User: What chemical problem does this site on the DUF1492 domain-containing protein from Halanaerobiaceae pose?

Model: It mixes greasy and charged surface. The target's Phe14, Ile71, Ile75 and Leu142 offer hydrophobic packing, while its Lys74, Arg78 and Arg81 need water or polar partners. A binder has to cover the former without stranding the latter. Every structure and outcome here is computed, with no affinity measurement behind it.

User: The target sequence is: MTIKAGLDNSVFRFVEHELYNYQETIKDLKEINHDDIETKSSGNLLPYDRYSSNRSYPWGSSTEDCGIDLITNKIAYRMKRTIEAIGRAKKRLDDEKKELFRLKYQKGMSWQQITIEINISRRTYYRWRDEIVYITAEEMGLC

The starting design, an 83-residue minibinder, is: EEFTFENDDYIVVVYIFRNEGGSRLALLYLRRRGSRPPSYLGMAFNIDDPEERSDFEEIVEALREILRFRSEEFVLFRNALLQ

Folding the sequences together gives this model.
């Protein structure tokens, strides 16, 4: 029995990282999949979504060689699977944990801010955080 | 089991483990050195599934090529993976 929701520490860290990056992963997938940005009326120099991402990919900022397009498709498939797994996990959360998810992973609030905002103890905060992470790990197939 | 490959600009981490169902899984991270929060791409693979194992190996090899890691480091990694 581990203190991190019964998960190997490396798995816990991986899942939390993906939870924090959920919105950026959605943006990155849209940039790879040009269909989502083709309707821009004025910006034809470069897609703004690509430059608004906090992540820098070795292949996304330069001209790609042969073979990289195939790898990009495989990476996009995996990103889509991650987004879908997190989406399924969110649907399994009750309203209180959905709110914690939003405040912690989407707004980036500290545990101190969150415990005041939604009137919970530090112990309850970590218990709910661990449950969110475990449910997400299950949906990702990591348990 | 964790494997780390680094150059001046990037870090690639591979973590291989078995889940409770006994499946061998690989977690793959790509991080840009010095980023805050670390910019990286995370992927997971069930490497007992032949198609997923193939995708994992292709992506790792492509990252080696793109990031210009030395092949000796990847030979040791690939040999360990085949164990």
């Amino acid at each position: 029995m581990t203190i991190k929701a019964g998960l190997d520490n490396s798995v816990f860290r991986f899942v939390e990282h993906e939870l924090y990056n959920y919105q950026e992963t959605i943006k990155d997938l849209k940039e790879i999949n040009h269909d989502d940005i083709e309707t821009k009326s004025s910006g034809n120099l470069l897609p703004y979504d690509r430059y608004s991402s906090n992540r820098s990919y070795p292949w996304g900022s330069s001209t790609e060689d042969c073979g990289i397009d195939l790898i990009t498709n495989k990476i996009a498939y995996r990103m889509k699977r991650t987004i879908e797994a997190i989406g399924r996990a969110k649907k399994r959360l009750d309203d209180e944990k959905k709110e914690l998810f939003r405040l912690k992973y989407q707004k980036g609030m500290s545990w101190q801010q969150i415990t005041i905002e939604i009137n919970i103890s530090r112990r309850t905060y970590y218990r709910w955080r661990d449950e969110i992470v475990y449910i997400t790990a299950e949906e990702m197939g990591l348990c | 089991e964790e494997f780390t490959f680094e150059n001046d600009d990037y870090i690639v981490v591979v973590y291989i483990f078995r889940n409770e169902g006994g499946s061998r899984l690989a977690l793959l991270y790509l991080r840009r050195r010095g980023s805050r929060p670390p910019s990286y791409l995370g992927m997971a693979f069930n490497i007992d599934d032949p198609e997923e194992r193939s995708d994992f190996e292709e992506i790792v090899e492509a990252l080696r090529e793109i990031l210009r890691f030395r092949s000796e480091e990847f030979v040791l990694f690939r040999n360990a993976l085949l164990q």

Is Leu28Asn + Ser39Gln + Asp55His in the binder an upgrade?

Model: No, a large predicted downgrade. The binder's helical Asp55 forms salt bridges with the target's Lys74 and Arg78, whereas histidine only grazes Tyr77 and Arg78. The pose shifts, and the new Gln39 hydrogen-bonds to target Asp28. Losing the acid is a plausible cause, though it isn't tested alone.

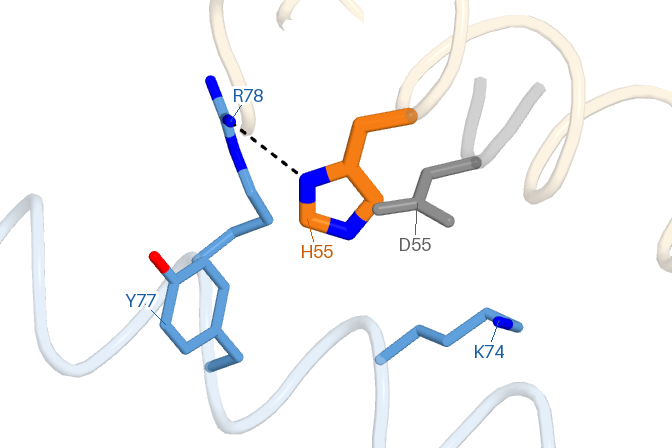
Asp55His near Lys74, Tyr77 and Arg78, with the old side chain gray, the new one orange and target residues blue. Here and below, any dashes link polar atoms that lie close in one sampled model; the text goes by what most predictions agree on, which may be fewer bonds.

User: Say we put Met43Val into the binder. Gain, loss or no real change?

Model: A predicted loss. From the fourth strand, methionine lies against the target's Ile75 and Arg78. Valine keeps only Arg78, probably because it is too short to span the pair.

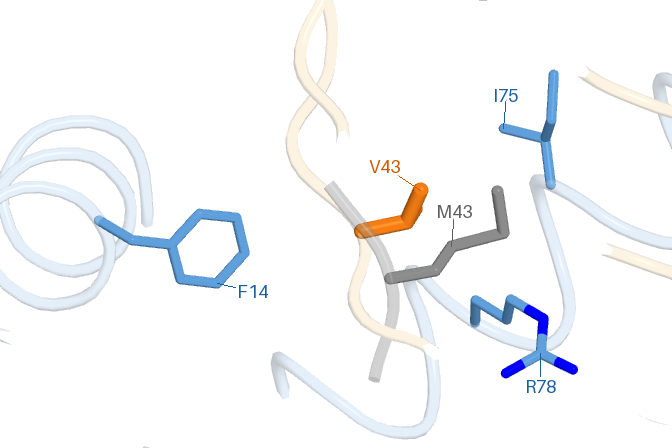
Met43Val beside the target's Phe14, Ile75 and Arg78.

User: Is Tyr40His + Phe45Pro + Ala62Ile likely to gain or lose affinity?

Model: It is predicted to lose a great deal, and no reliable binding mode emerges. The original residues rest on the target's His17, Arg78 and Ile71, respectively. Proline may disrupt the fourth strand, but the blame can't be apportioned.

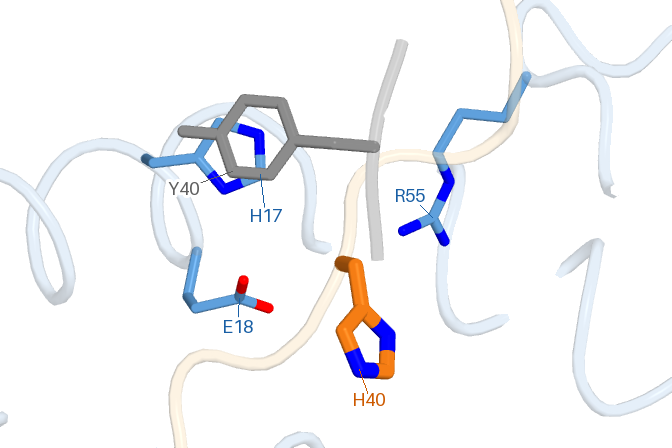
Tyr40His, laid onto the earlier design's pose, near the target's His17, Glu18 and Arg55.

User: True or false: Tyr40Phe + Met43Asn + Glu58Pro would outperform the best design so far.

Model: False, it is predicted to fall far short, with no trustworthy complex. Asparagine replaces the greasy methionine facing target Ile75, while proline removes the acid paired with target Lys74 and may kink the binder's helix. Either could outweigh the lost hydroxyl at position 40.

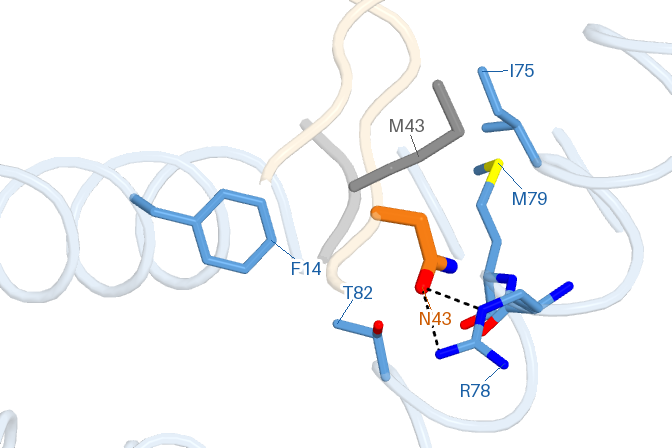
Met43Asn among the target's Ile75, Arg78 and Met79.

User: Would Phe17Met + Leu41Pro + Ile59His be an upgrade?

Model: No, a steep predicted downgrade, without a dependable pose. The binder's Phe17 covers target Val11 and Leu142, and its Leu41 and Ile59 meet target Ile75. A strand proline and a polar histidine seem poor substitutes against that oily surface.

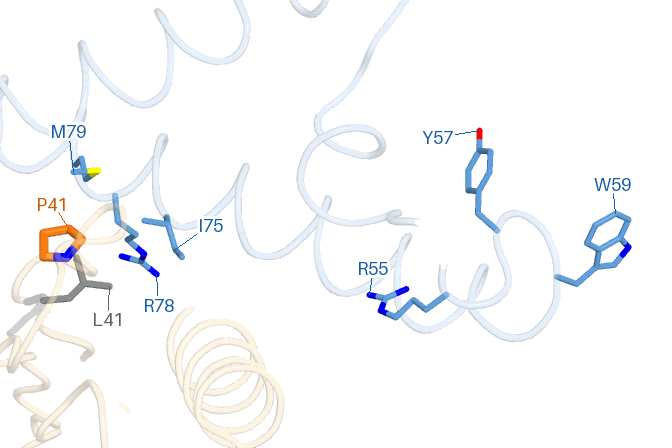
Leu41Pro near the target's Tyr57, Ile75 and Met79.

User: Suppose we introduce Tyr15Ser + Leu25Val + Gly42Asn. What happens to binding?

Model: No real change is predicted. Ser15 gives up tyrosine's contacts with target Asp8 and Ser10, and Val25 hardly reaches target Leu142. In the shifted pose, however, Asn42 lies on the target's Phe14 and hydrogen-bonds to His17 and Glu18, so gains and losses may cancel. The starting design stays.

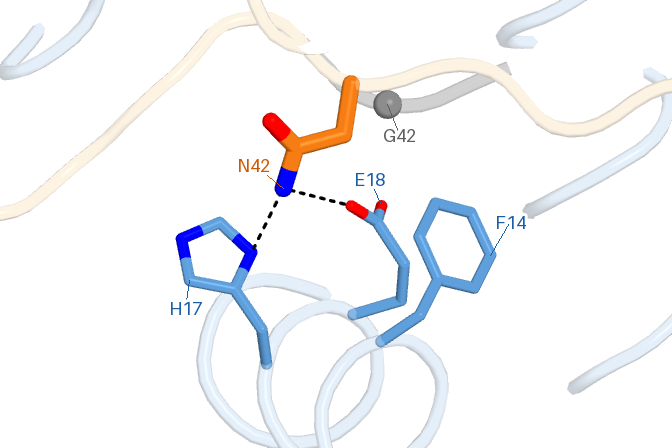
Gly42Asn beside the target's Phe14, His17 and Glu18.

User: Assess Phe17Val for a gain or loss of affinity.

Model: A large gain is predicted, making this the best design so far. On the second strand, phenylalanine sits against the target's Val11 and Leu142; valine meets Asp8 instead. The binder shifts, bringing its Leu27 onto target Ser10 and its Ala44 onto target Leu142, while its Tyr15 disengages. The smaller, strand-friendly side chain may let the sheet settle better.

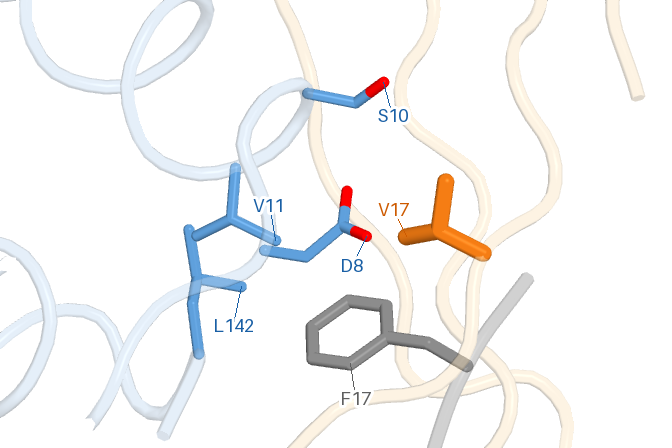
Phe17Val with the target's Asp8, Ser10, Val11 and Leu142.

User: True or false: adding Leu27Lys + Tyr29Ile + Glu65Asp would beat that design.

Model: False, it is expected to underperform. On the third strand, Leu27 covers the target's Ser10, Val11 and Phe14, and Tyr29 lies against Phe14 and His17. The variant docks differently, with Lys27 just brushing target His17 and Asn21, and neither Ile29 nor Asp65 engaged. Charge probably suits this greasy patch poorly.

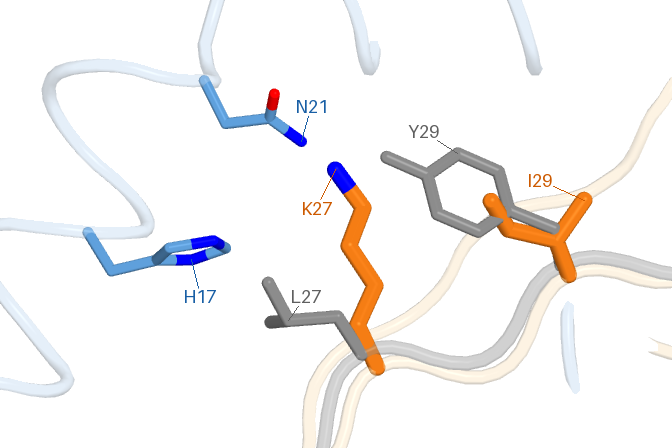
Leu27Lys and Tyr29Ile near the target's His17 and Asn21, with the old binder laid onto the new pose.

User: Is Val17Arg + Leu27Val + Gly42Asn an upgrade?

Model: No, a major predicted downgrade, with no credible docking. Asn42 was tolerated in an earlier combination, so suspicion leans toward bulky arginine at 17 or the shortened side chain at 27, where leucine covers target Val11 and Phe14.

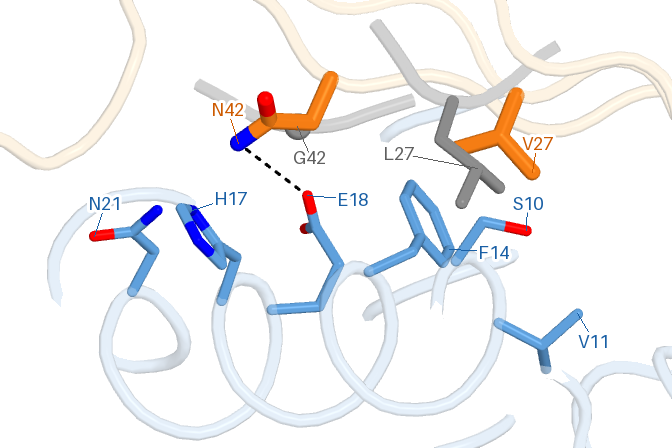
Gly42Asn and Leu27Val near the target's Val11, Phe14, His17 and Glu18.

User: Say we build in Leu25Trp + Leu27Phe + Ser54Val. Gain, loss or neither?

Model: A predicted loss. Trp25 still touches target Leu142, Phe27 adds Leu142 to leucine's contacts, and position 54 stays off the interface. But the pose shifts, parting the binder's Val17 from target Asp8 and its Asn19 from target Cys143. The larger rings may push the neighboring strand away.

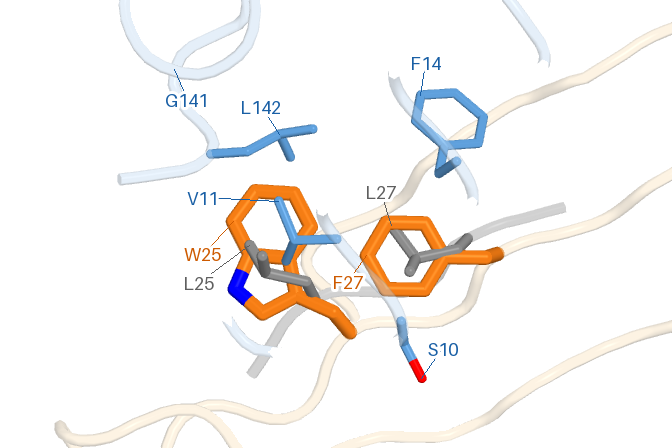
Leu27Phe and Leu25Trp against the target's Val11, Phe14 and Leu142.

User: Is Ala44Pro likely to raise or lower affinity?

Model: It is predicted to lower it sharply. Like alanine, proline touches the target's Phe14 and Leu142 and keeps a backbone hydrogen bond to Arg78, so local contacts explain little. The pose shifts and the binder's Asn19 loses its hydrogen bond to target Cys143, perhaps because proline strains the fourth strand.

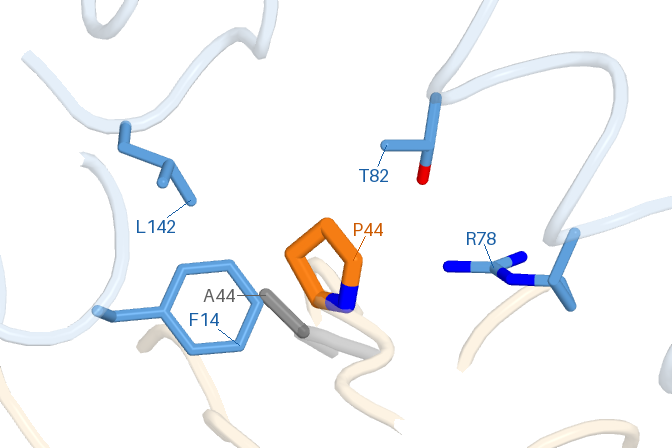
Ala44Pro among the target's Phe14, Arg78, Thr82 and Leu142.

User: True or false: Glu20Arg + Pro38Glu + Glu65Arg would outperform the best design so far.

Model: True, it is predicted to bind better, and all three carry forward. Loop residue 20 trades contact with target Gly6 for a hydrogen bond to Tyr134. Glu38 makes a backbone hydrogen bond to target Asn21, where proline had no lasting contact, and Arg65 skims target Gly67. The shifted binder also engages the target's loop at Ser56 and Pro58. No single mutation can be credited.

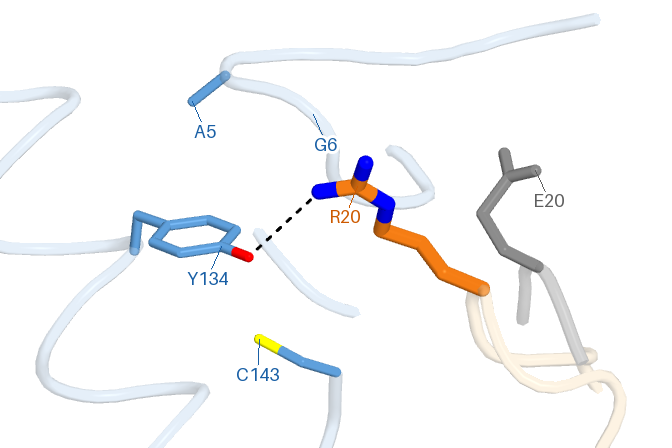
Glu20Arg near the target's Gly6, Tyr134 and Cys143.

User: Is Tyr29Leu + Leu30His + Ile66Asn an upgrade on that?

Model: No, a severe predicted downgrade, leaving no convincing pose. Tyr29 had covered the target's Phe14 and His17, Leu30 its Tyr57 and Pro58, and Ile66 its Gly67, Ile68 and Ile71. Removing a ring and making the other two positions polar probably costs too much hydrophobic packing.

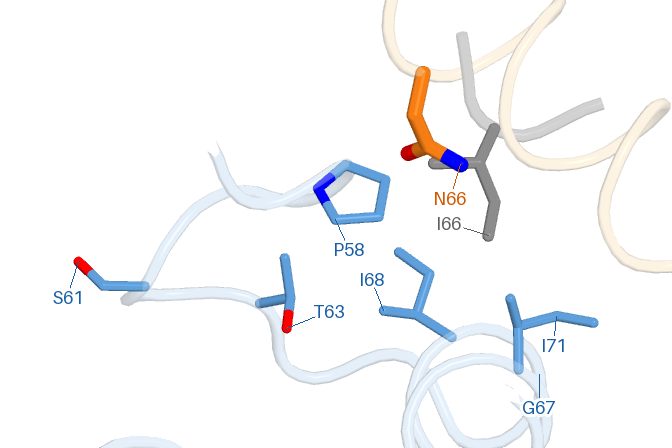
Ile66Asn near the target's Gly67, Ile68 and Ile71.

User: If we engineer in Ala44Tyr, does binding gain, lose or hold?

Model: It is predicted to hold, so the mutation isn't adopted here. Tyrosine retains alanine's contacts and extends to the target's Thr82 and Met140. Elsewhere, contacts are reshuffled, and the binder's Asn19 loses its hydrogen bond to target Cys143, which may offset the extra packing.

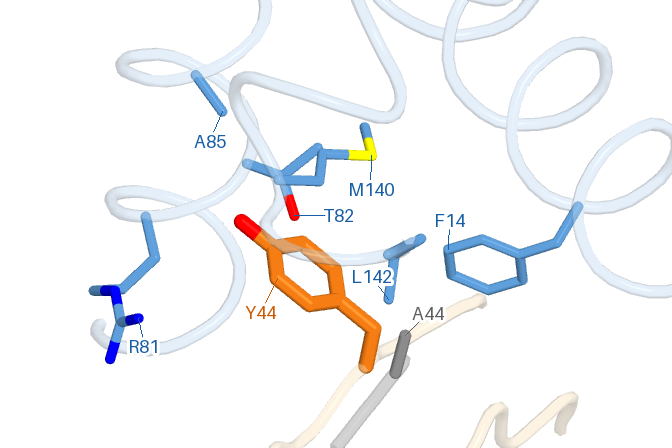
Ala44Tyr among the target's Phe14, Thr82, Met140 and Leu142.

User: Assess Tyr40Ala + Ala44Tyr + Leu67Val.

Model: It is predicted to gain affinity, and becomes the best design so far. Tyr44 again reaches target Thr82 and Met140, and this time the binder's Asn19 keeps its hydrogen bond. Ala40 retains a backbone hydrogen bond to target His17 but drops the one to Arg55, and Val67 lets go of target Pro58. Since Tyr44 alone only ties, the gain seems to need one or both smaller residues, perhaps to ease the fit.

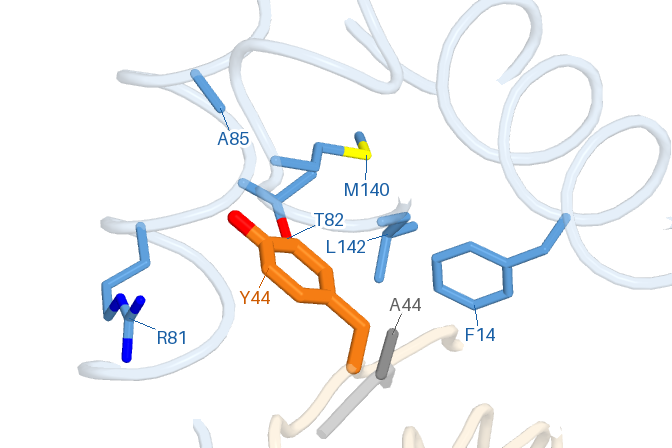
Ala44Tyr with the target's Phe14, Thr82, Ala85, Met140 and Leu142.

User: True or false: Asn19Ser + Gly42Lys + Arg65Glu would do better than this design.

Model: False, it is predicted to do far worse. Ser19 loses asparagine's hydrogen bond to the backbone of target Cys143. Lys42 gains a salt bridge with target Glu18, yet the binder's Tyr29 and Glu38 lose contact with target His17, suggesting crowding where glycine left room. Position 65 remains unengaged. The individual costs can't be separated.

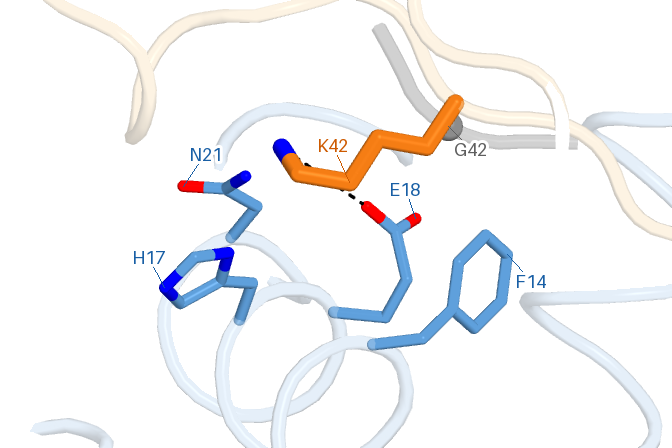
Gly42Lys beside the target's Phe14, His17 and Glu18.

User: Is Tyr44Met an upgrade?

Model: No, a predicted downgrade. Methionine still meets the target's Phe14, Met140 and Leu142 but misses Thr82, and the binder's Leu27 comes off Leu142. In this design, a broad ring seems to fill the space better than a flexible chain.

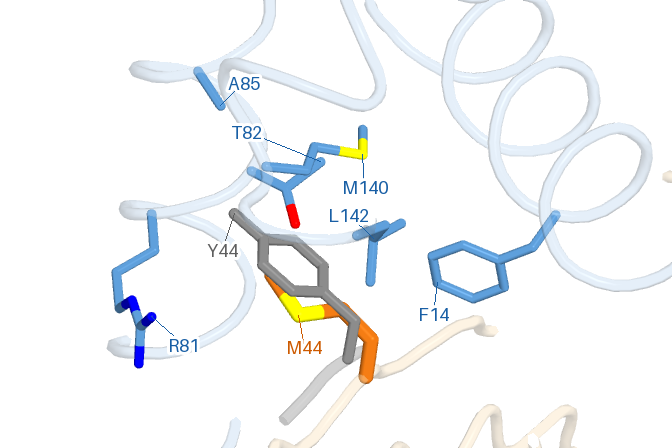
Tyr44Met among the target's Phe14, Thr82, Met140 and Leu142.

User: Say we make Arg65Thr. Gain, loss or no real change?

Model: No real change is predicted. Neither side chain at this helix position makes lasting contact with the target, so Arg65 stays but appears dispensable.

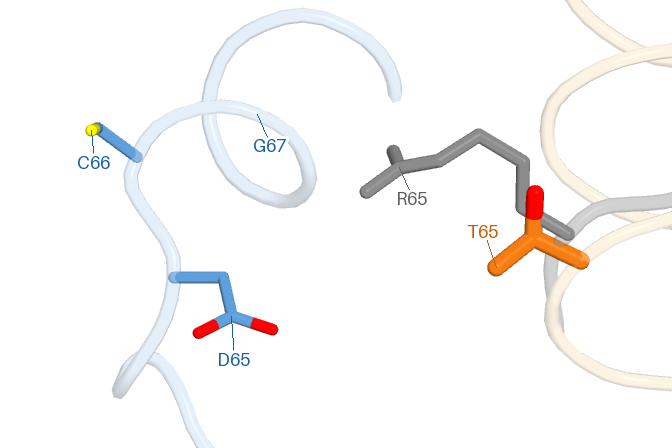
Arg65Thr near the target's Asp65, Cys66 and Gly67.

User: Is Ala40Asn likely to gain or lose affinity?

Model: It is predicted to lose affinity. Asparagine keeps the loop's backbone hydrogen bond to target His17 and adds packing against it, so the contacts don't account for the decline.

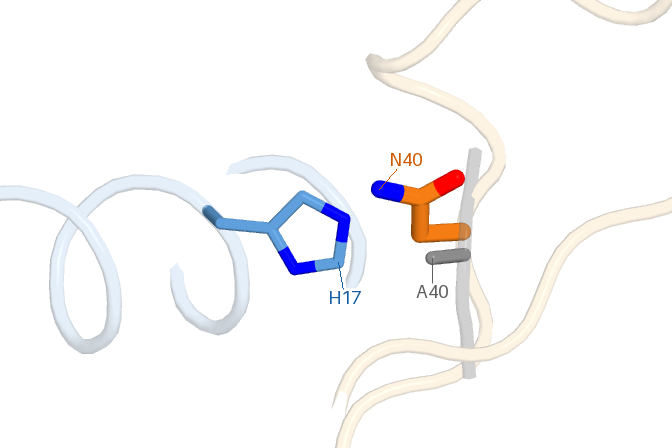
Ala40Asn beside the target's His17.

User: Which design is best overall?

Model: The one carrying Phe17Val + Glu20Arg + Pro38Glu + Tyr40Ala + Ala44Tyr + Glu65Arg + Leu67Val. It is predicted to bind far better than the start, with a confidently modelled interface.

Its sequence is: EEFTFENDDYIVVVYIVRNRGGSRLALLYLRRRGSRPESALGMYFNIDDPEERSDFEEIVEALRRIVRFRSEEFVLFRNALLQ

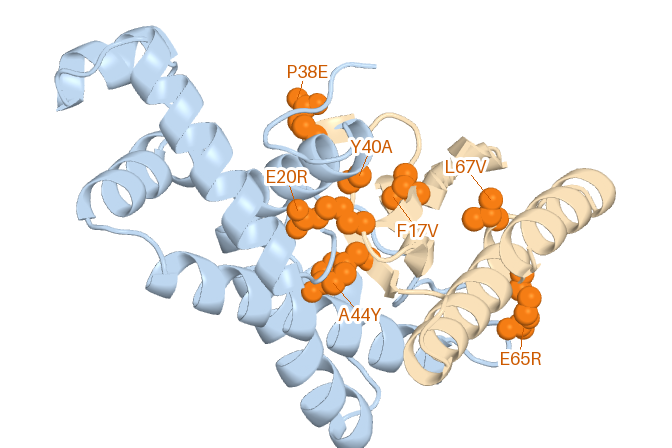
The whole final complex, with the target pale blue, the binder pale orange and side chains that differ from the start as orange spheres.

User: So what does this target want from a binder?

Model: The predictions favor a well-fitted hydrophobic sheet over the target's Val11, Phe14 and Leu142. On the binder, that means leucines at 25 and 27, tyrosine at 29, and valine over phenylalanine at 17. Met43 supplies the length to reach target Ile75, while Tyr44 reaches target Thr82 and Met140 and pays off alongside Ala40 and Val67.

Around that core, the favored design pairs the binder's Glu52, Asp55 and Glu58 with the target's basic Lys74, Arg78 and Arg81. The binder's Asn19 and Arg20 hydrogen-bond to target Cys143 and Tyr134, and its loop backbone at 38 and 40 engages target His17 and Asn21. Position 65 appears to have latitude.

The predictions disfavor proline at 44 and, less certainly because the mutations come in groups, other prolines in the fourth strand or helix, polar replacements for hydrophobic contacts, and extra bulk at 25, 27 or 42. Added contacts alone don't reliably improve predicted binding, so judge each mutation by what its neighbors keep as well.